# Minibinder mutations against a fimbrial outer membrane usher protein

Target, an Enterobacteriaceae fimbrial usher protein or one domain of it: MVDFETETSKPFYFLARRADGEPLTFGYEVEDDEGNNVGLVGQGSRVFIRTEKVPVSVKVATDKQQGLFCKITFDKQIDENNVYICR

Starting binder, 93 residues: NSEEETKEEIRQIKKRLNRFQKELKNIISMKKKNSEEAKKKIKKLLNNLQVFEDFLKEEYEEAGDKDKELIKVILQALKIIKRMKKQLIKLSQ

Predicted starting complex, target first:
Amino acid sequence: MVDFETETSKPFYFLARRADGEPLTFGYEVEDDEGNNVGLVGQGSRVFIRTEKVPVSVKVATDKQQGLFCKITFDKQIDENNVYICR
Amino acid sequence: NSEEETKEEIRQIKKRLNRFQKELKNIISMKKKNSEEAKKKIKKLLNNLQVFEDFLKEEYEEAGDKDKELIKVILQALKIIKRMKKQLIKLSQ
């Protein structure tokens, strides 16, 4: 099977909330496992990332200056009907 | 309430853009622009601008015509980001 989107990053969107049930703040930065900025939290607590594939996890910087993050983990696919929890 | 949410979203876009502009000014004011410190700051700012640009393009597509004020701010931010990226590329030469 040939994947016509090979070797380029692509956008992924998913809904997420904090562990306490509150929405994530618009503009929070999203990082990969290496600390690279790969996305941001958008309108309605919808998270945008641009990666080559669905990552195992990402971190959302809730206070980057203090080094505070929460983590979102994926199971191979991003389910558009799911609300992910950032722990 | 969606009107208050839109106002806050606009404020956050402008706040982040202003922060990037300050970072660019700081880089421009460095006396040793070819130092390893300057090169790292340029590369990091370019990356962050690219991610922000991509994010804004996606938010533009998702906002639709109903959020005219938000769309206007996004388009203005994209123009500024494009100019900043050109300036940073020139500084890296």

The target site comprised strand residues Tyr13, Glu29, Val38 through Gln43, Arg46, Phe48 and Arg50, plus loop residues Phe26 and Asn37. The binder faced it with helices 1 and 2. Each candidate introduced mutations into the running best binder, initially the starting sequence. However plausible, all structures and binding effects here were computed, not measured.

## p.Phe52Trp and p.Phe55Leu

In binder helix 2, Phe52 rested against target Leu40, while Phe55 covered target Phe26, Leu40, Val41, Gly42 and Phe48. The double variant was predicted to lose much of its affinity. No reliable binding arrangement emerged. Enlarging one ring while removing the other may have spoiled the hydrophobic fit.

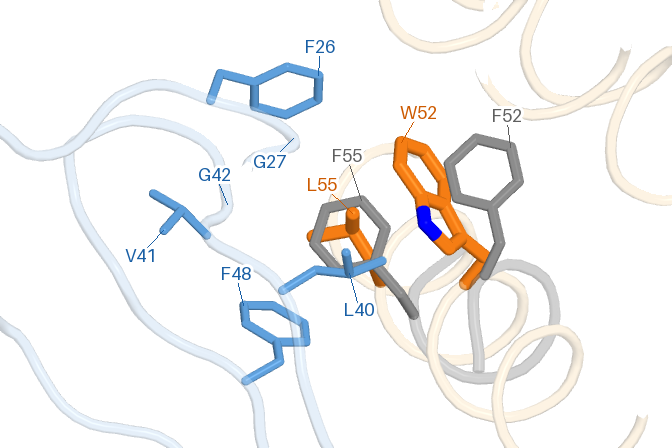
Mutations p.Phe52Trp and p.Phe55Leu near target Phe26, Leu40 and Phe48, with old side chains gray, new ones orange and target residues blue. Throughout, dashed lines are the polar contacts of just the one model drawn; the text goes by what most predictions agree on, which may be fewer bonds.

## p.Glu59Ala

Binder Glu59, in helix 2, lay against target Gly42 and Gln43, hydrogen-bonding to the latter's backbone and side chain. When introduced into this binder, p.Glu59Ala impaired predicted binding. Alanine made no lasting contact, and binder Gln12 left target Phe26. The missing hydrogen bonds probably mattered.

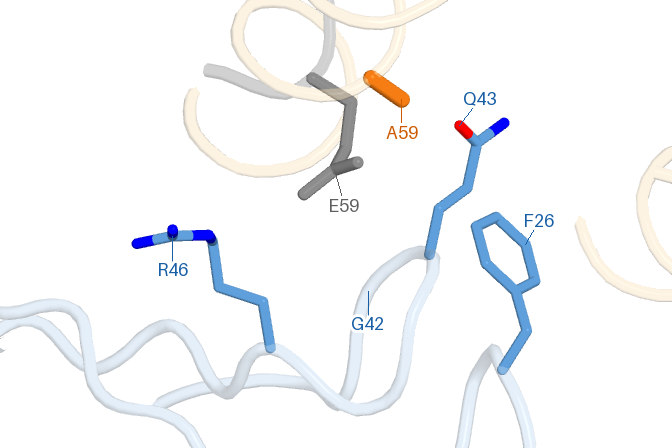
Mutation p.Glu59Ala near target Gly42 and Gln43.

## p.Ile13Glu and p.Ala63Gly

Binder Ile13, in helix 1, leaned on target Phe26, and Ala63, in helix 2, grazed target Gln43. The predicted outcome for the pair was a loss of affinity. Glu13 only brushed the ring, Gly63 made no lasting contact, and binder Glu59 lost its hydrogen bonds. A charge beside an aromatic ring or a helix-loosening glycine could have been responsible.

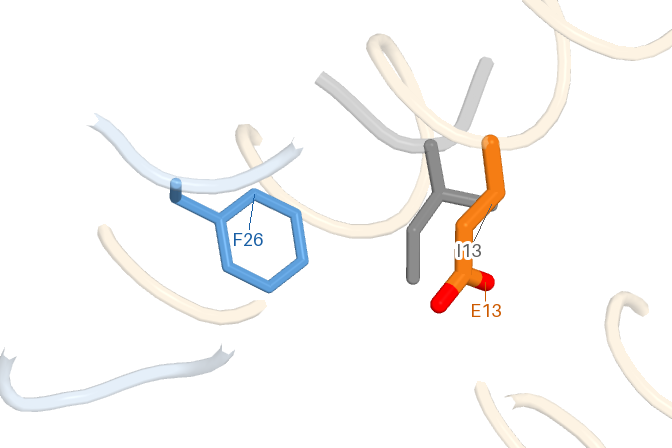
Mutation p.Ile13Glu beside target Phe26.

## p.Phe55Tyr

This mutation added a hydroxyl to binder Phe55, which spanned the patch between target Phe26 and Phe48. What happened to predicted binding was that it went down. Tyrosine kept most contacts but lost target Val41. The binder shifted, separating its Ile13 from target Phe26 and breaking its Glu59 hydrogen bonds. Accommodating the hydroxyl apparently disturbed this binder's seating.

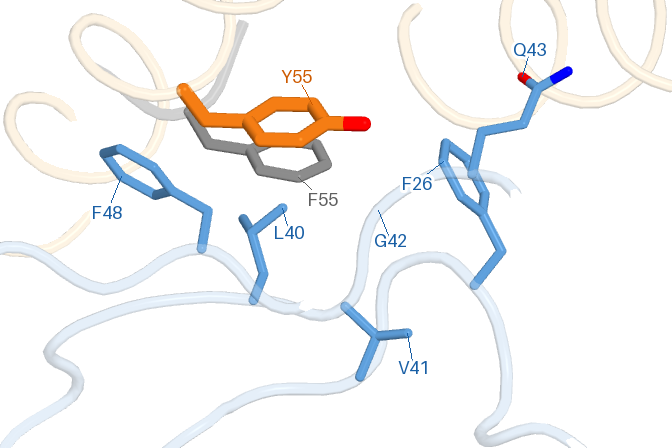
Mutation p.Phe55Tyr among target Phe26, Leu40, Val41 and Phe48.

## p.Glu62Leu

Binder Glu62, late in helix 2, formed a salt bridge with target Arg46. When p.Glu62Leu was put into the binder, predicted affinity rose sharply, making this the running best. Leucine packed against Arg46, and binder Glu58 took over the salt bridge. Arginine has a hydrocarbon stem as well as a charged tip, and this arrangement probably satisfied both.

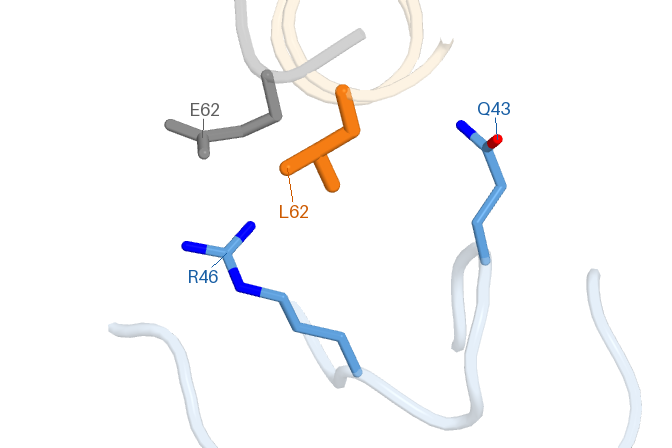
Mutation p.Glu62Leu near target Gln43 and Arg46.

## p.Asp54Thr and p.Gly64Thr

Binder Asp54, in helix 2, touched target Phe48 and paired with target Arg50, while loop residue Gly64 had no lasting contact. With both threonines in place, the target was predicted to be engaged far worse than by the running best. Thr54 kept Phe48 but lost the salt bridge, and Thr64 stayed off the target. Branched threonine may have strained the helix, or a turn that needed glycine.

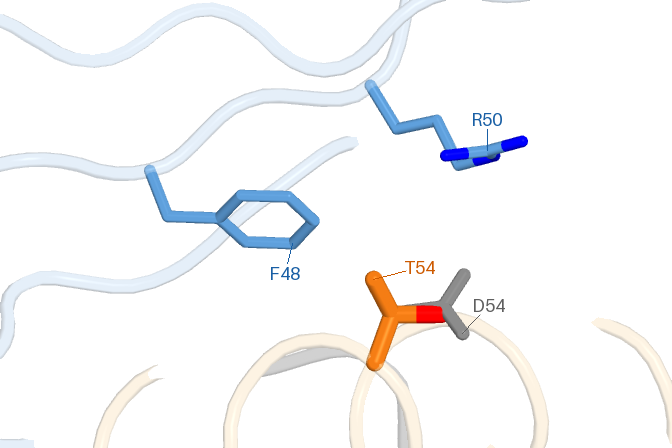
Mutation p.Asp54Thr beside target Phe48 and Arg50.

## p.Val51Leu and p.Glu59Asp

Binder Val51, in helix 2, sat over target Gly39. Binder Glu59 touched target Phe26 and Gly42 and hydrogen-bonded to target Gln43. This variant was expected to lose affinity heavily. The complex could not be modelled with confidence. Leucine may have crowded the flat glycine surface, or the shorter aspartate may have reached poorly.

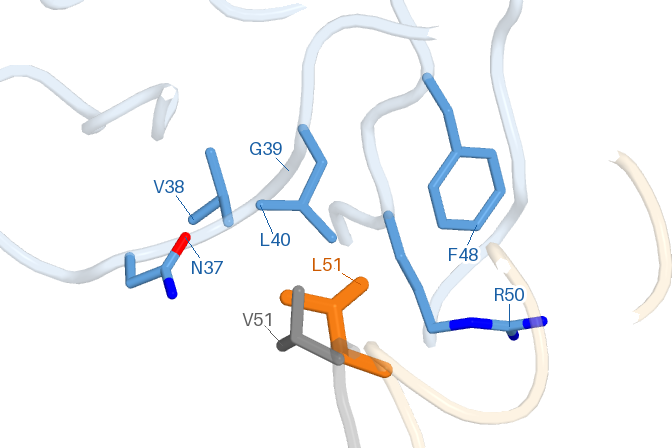
Mutation p.Val51Leu near target Asn37, Gly39 and Leu40.

## p.Gln12Glu and p.Phe55Ser

Binder Gln12, in helix 1, and Phe55 both contacted target Phe26, with Phe55 also covering the neighboring strands. Introduced together, the mutations severely impaired predicted binding. No dependable placement was found. Serine probably left the hydrophobic patch uncovered, though the new charge could also have contributed.

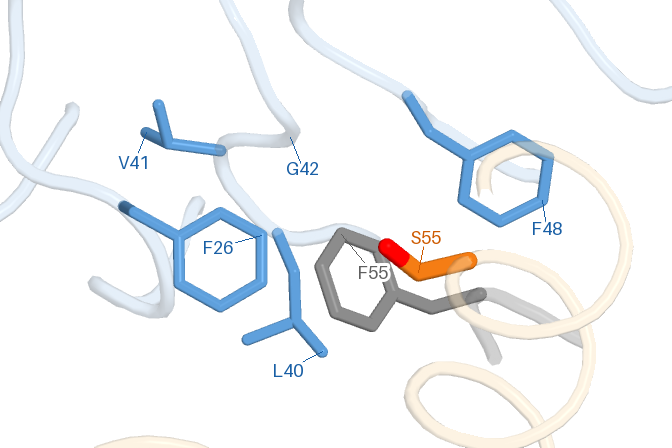
Mutation p.Phe55Ser facing target Phe26, Leu40 and Phe48.

## p.Glu58Phe and p.Leu62Gly

Binder Glu58, in helix 2, touched and hydrogen-bonded to target Tyr13 and paired with target Arg46, against which binder Leu62 rested. The prediction for these mutations was a loss of affinity. Phe58 still touched Tyr13, but neither new residue held Arg46. Abandoning that arginine was a plausible cause, as was glycine's weak helix preference.

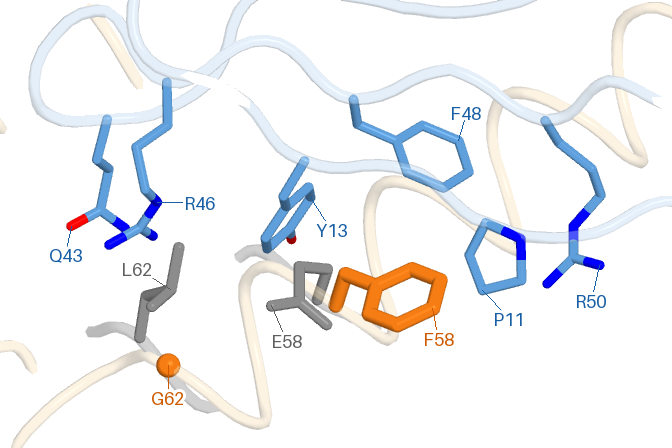
Mutations p.Glu58Phe and p.Leu62Gly near target Tyr13 and Arg46.

## p.Asn48His and p.Glu59Asp

Binder Asn48, in helix 2, only skimmed target Asn37, whereas binder Glu59 was hydrogen-bonded to target Gln43. With these mutations, computed binding went down steeply. No trustworthy complex resulted. A second large loss involving Asp59 cast suspicion on its shorter reach, without clearing histidine.

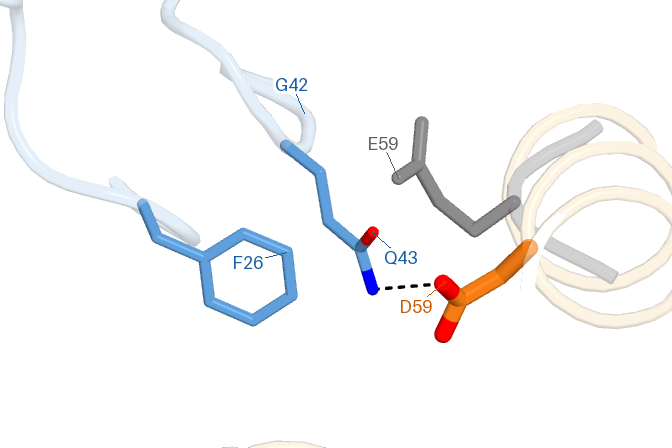
Mutation p.Glu59Asp near target Phe26, Gly42 and Gln43.

## p.Glu23Val and p.Ala63Leu

Binder Glu23, in helix 1, had no lasting target contact, and Ala63 grazed target Gln43. When both mutations were put in, predicted affinity roughly held, and the running best stayed. Neither new side chain added a contact. Binder Glu59 released target Gln43 while binder Glu9 picked it up, perhaps compensating.

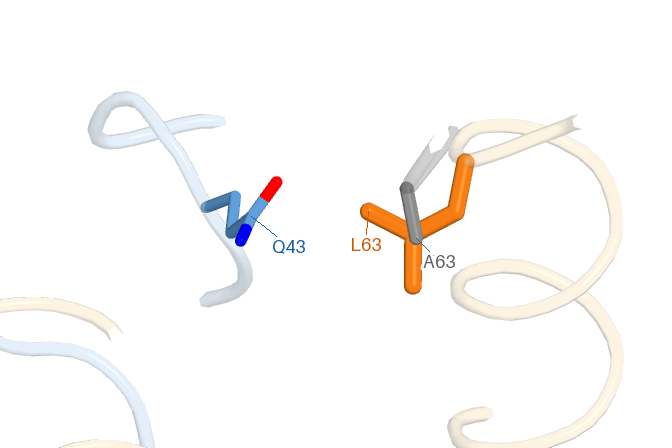
Mutation p.Ala63Leu beside target Gln43.

## p.Phe52Trp

Binder Phe52, lying against target Leu40, was here changed alone. With p.Phe52Trp in place, modelled engagement was much worse than for the running best. Tryptophan still touched Leu40, but binder Arg16 no longer did. The larger ring may have crowded its neighbors, which could also help explain the first candidate.

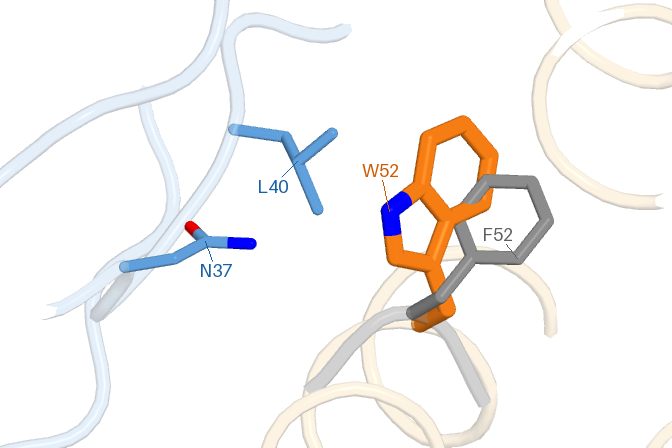
Mutation p.Phe52Trp near target Asn37 and Leu40.

## p.Arg83Ala

Binder Arg83, in helix 3, had no persistent target contact. The p.Arg83Ala variant was predicted to keep about the affinity of the running best, and was not retained. Alanine also stayed clear of the target, consistent with a position outside the interface.

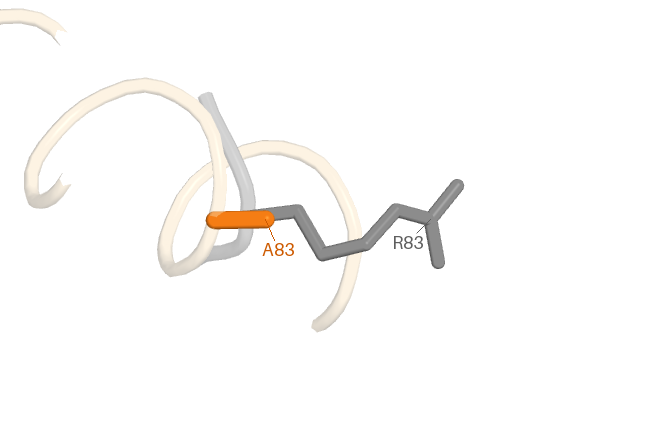
Mutation p.Arg83Ala, with no target residue close enough to draw.

## p.Glu9Asn and p.Phe20Leu

In binder helix 1, Glu9 touched target Phe26, while Phe20 made no lasting target contact. Introduced into this binder, the pair improved predicted binding and joined the running best. Asn9 kept Phe26, Leu20 stayed off the target, and binder Asn47 gained a hydrogen bond to the backbone of target Asn37. Removing charge beside the ring or adjusting the binder's own packing might have helped.

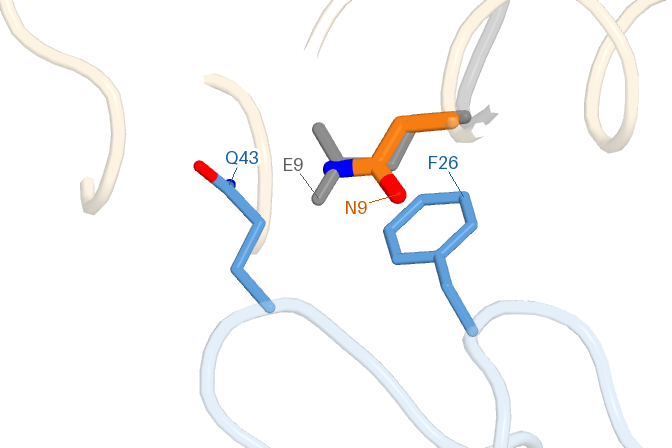
Mutation p.Glu9Asn near target Phe26 and Gln43.

## p.Asn9Arg and p.Glu59Asp

Binder Asn9 and Glu59 both touched target Phe26, and Glu59 also held target Gly42 and Gln43. The predicted outcome was a large loss of affinity. Both new residues touched Phe26 and hydrogen-bonded to Gln43, but Asp59 lost the backbone-mediated bonds. The binder moved, pulling its Gln12 and Ile13 off Phe26. New contacts elsewhere apparently could not replace the original fit.

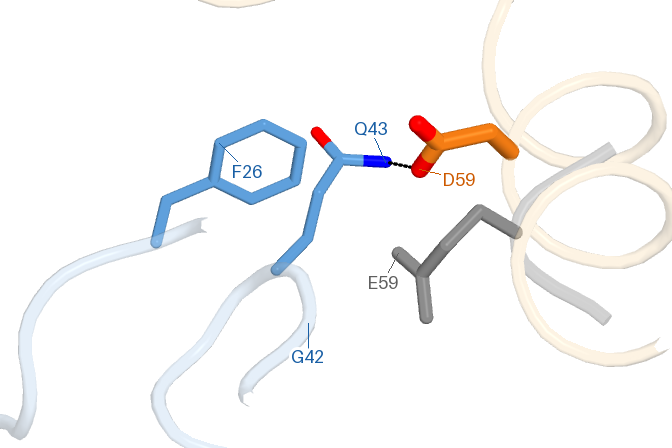
Mutation p.Glu59Asp beside target Phe26, Gly42 and Gln43.

## p.Phe52Val and p.Glu59Gln

Binder Phe52 covered target Leu40, and binder Glu59 hydrogen-bonded to target Gln43. Under these mutations, predicted binding went down markedly. Gln59 preserved the hydrogen bonds, but Val52 scarcely reached Leu40. Binder Arg16 also left Leu40, and binder Leu62 left target Arg46. Valine was possibly too small, although losing the charge at position 59 could also have mattered.

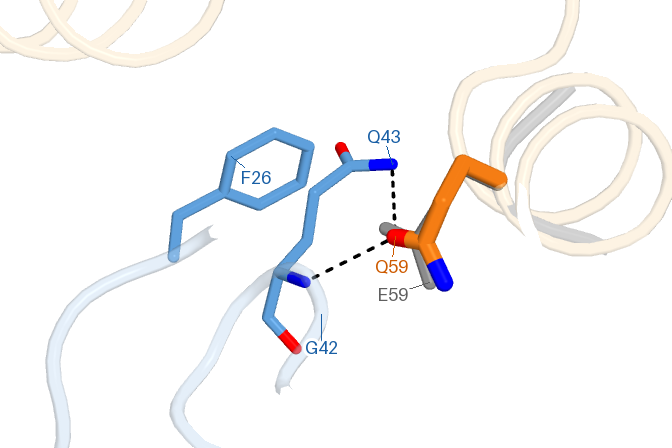
Mutation p.Glu59Gln near target Phe26, Gly42 and Gln43.

## p.Asp54Ala and p.Glu58Ser

Binder Asp54 contacted target Phe48 and Arg50, and binder Glu58 contacted target Tyr13 and Arg46, each forming a salt bridge. When both mutations were put in, predicted affinity rose, and the candidate became the running best. Ala54 kept Phe48, while Ser58 touched Tyr13 and hydrogen-bonded to Arg46. Binder Glu59 now paired with Arg46, although binder Phe52 lost target Leu40.

Smaller side chains may have let the helix settle better. The Arg50 salt bridge proved dispensable here, so its loss alone seemed unlikely to explain the earlier threonine result.

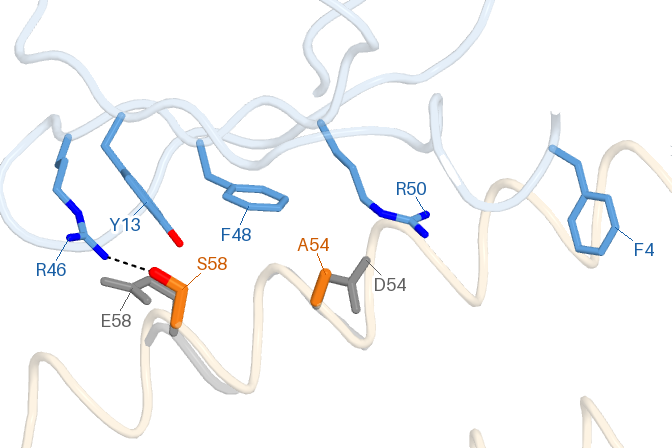
Mutations p.Asp54Ala and p.Glu58Ser near target Tyr13, Arg46, Phe48 and Arg50.

## p.Asn48Asp and p.Phe55Tyr

Binder Asn48 brushed target Asn37, and binder Phe55 still spanned the hydrophobic patch. With both mutations in place, the target was predicted to be engaged about as well as by the running best, which stayed unchanged. Asp48 remained marginal. Tyr55 kept the ring's contacts and hydrogen-bonded to the backbone of target Val41. Finding a partner for the hydroxyl may explain why tyrosine was tolerated this time, though the binder differed elsewhere too.

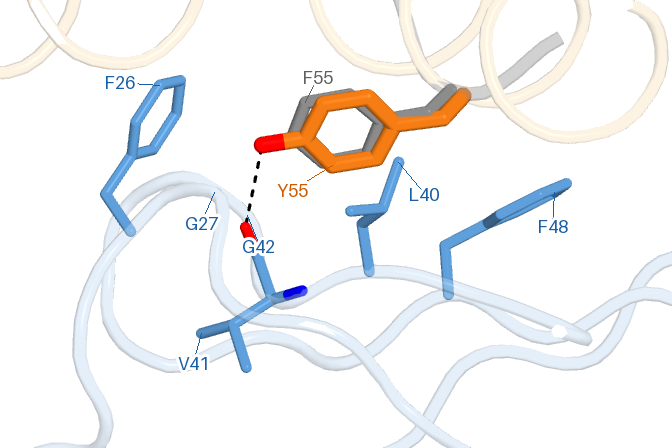
Mutation p.Phe55Tyr among target Phe26, Leu40, Val41 and Phe48.

## The resulting binder

The best design carried p.Glu9Asn, p.Phe20Leu, p.Asp54Ala, p.Glu58Ser and p.Glu62Leu. Its interface was modelled confidently, and it was predicted to bind far better than the starting binder.

Its sequence: NSEEETKENIRQIKKRLNRLQKELKNIISMKKKNSEEAKKKIKKLLNNLQVFEAFLKSEYELAGDKDKELIKVILQALKIIKRMKKQLIKLSQ

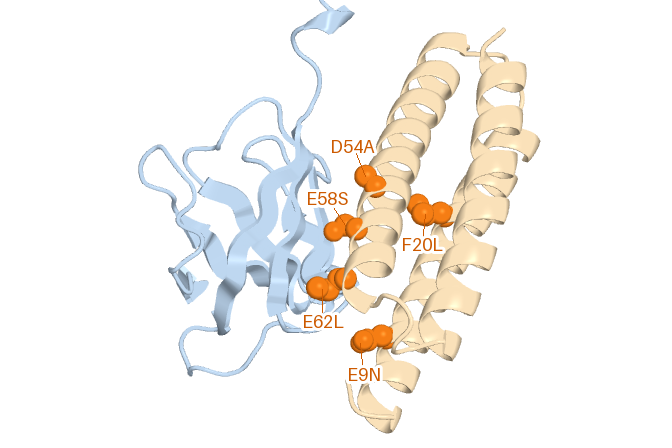
The whole final complex, with the target pale blue, the binder pale orange and side chains differing from the start as orange spheres.

## What this target wants

The predictions favored phenylalanine at binder position 55, spanning target Phe26, Leu40, Gly42 and Phe48, with tyrosine tolerated in only one setting. They favored glutamate at 59, long enough to hydrogen-bond to target Gln43 and charged to pair with target Arg46. Hydrophobic Leu62 against that arginine gave the only predicted gain traceable to a single mutation.

Around these, the favored binder kept Val51 over target Gly39, Phe52 beside it, and Asn9, Gln12 and Ile13 against target Phe26. Binder Arg16 and Arg19 paired with target Glu29, though neither was varied. Small residues at 54 and 58 were favored together, and Asn9 was favored together with Leu20.

The predictions argued most directly against tryptophan at 52 and alanine at 59. They also disfavored aspartate or glutamine at 59, valine at 52, leucine at 51, nonaromatic residues at 55, glutamate at 13, threonine at 54 or 64, and glycine at 62 or 63, although each of these appeared only alongside another mutation.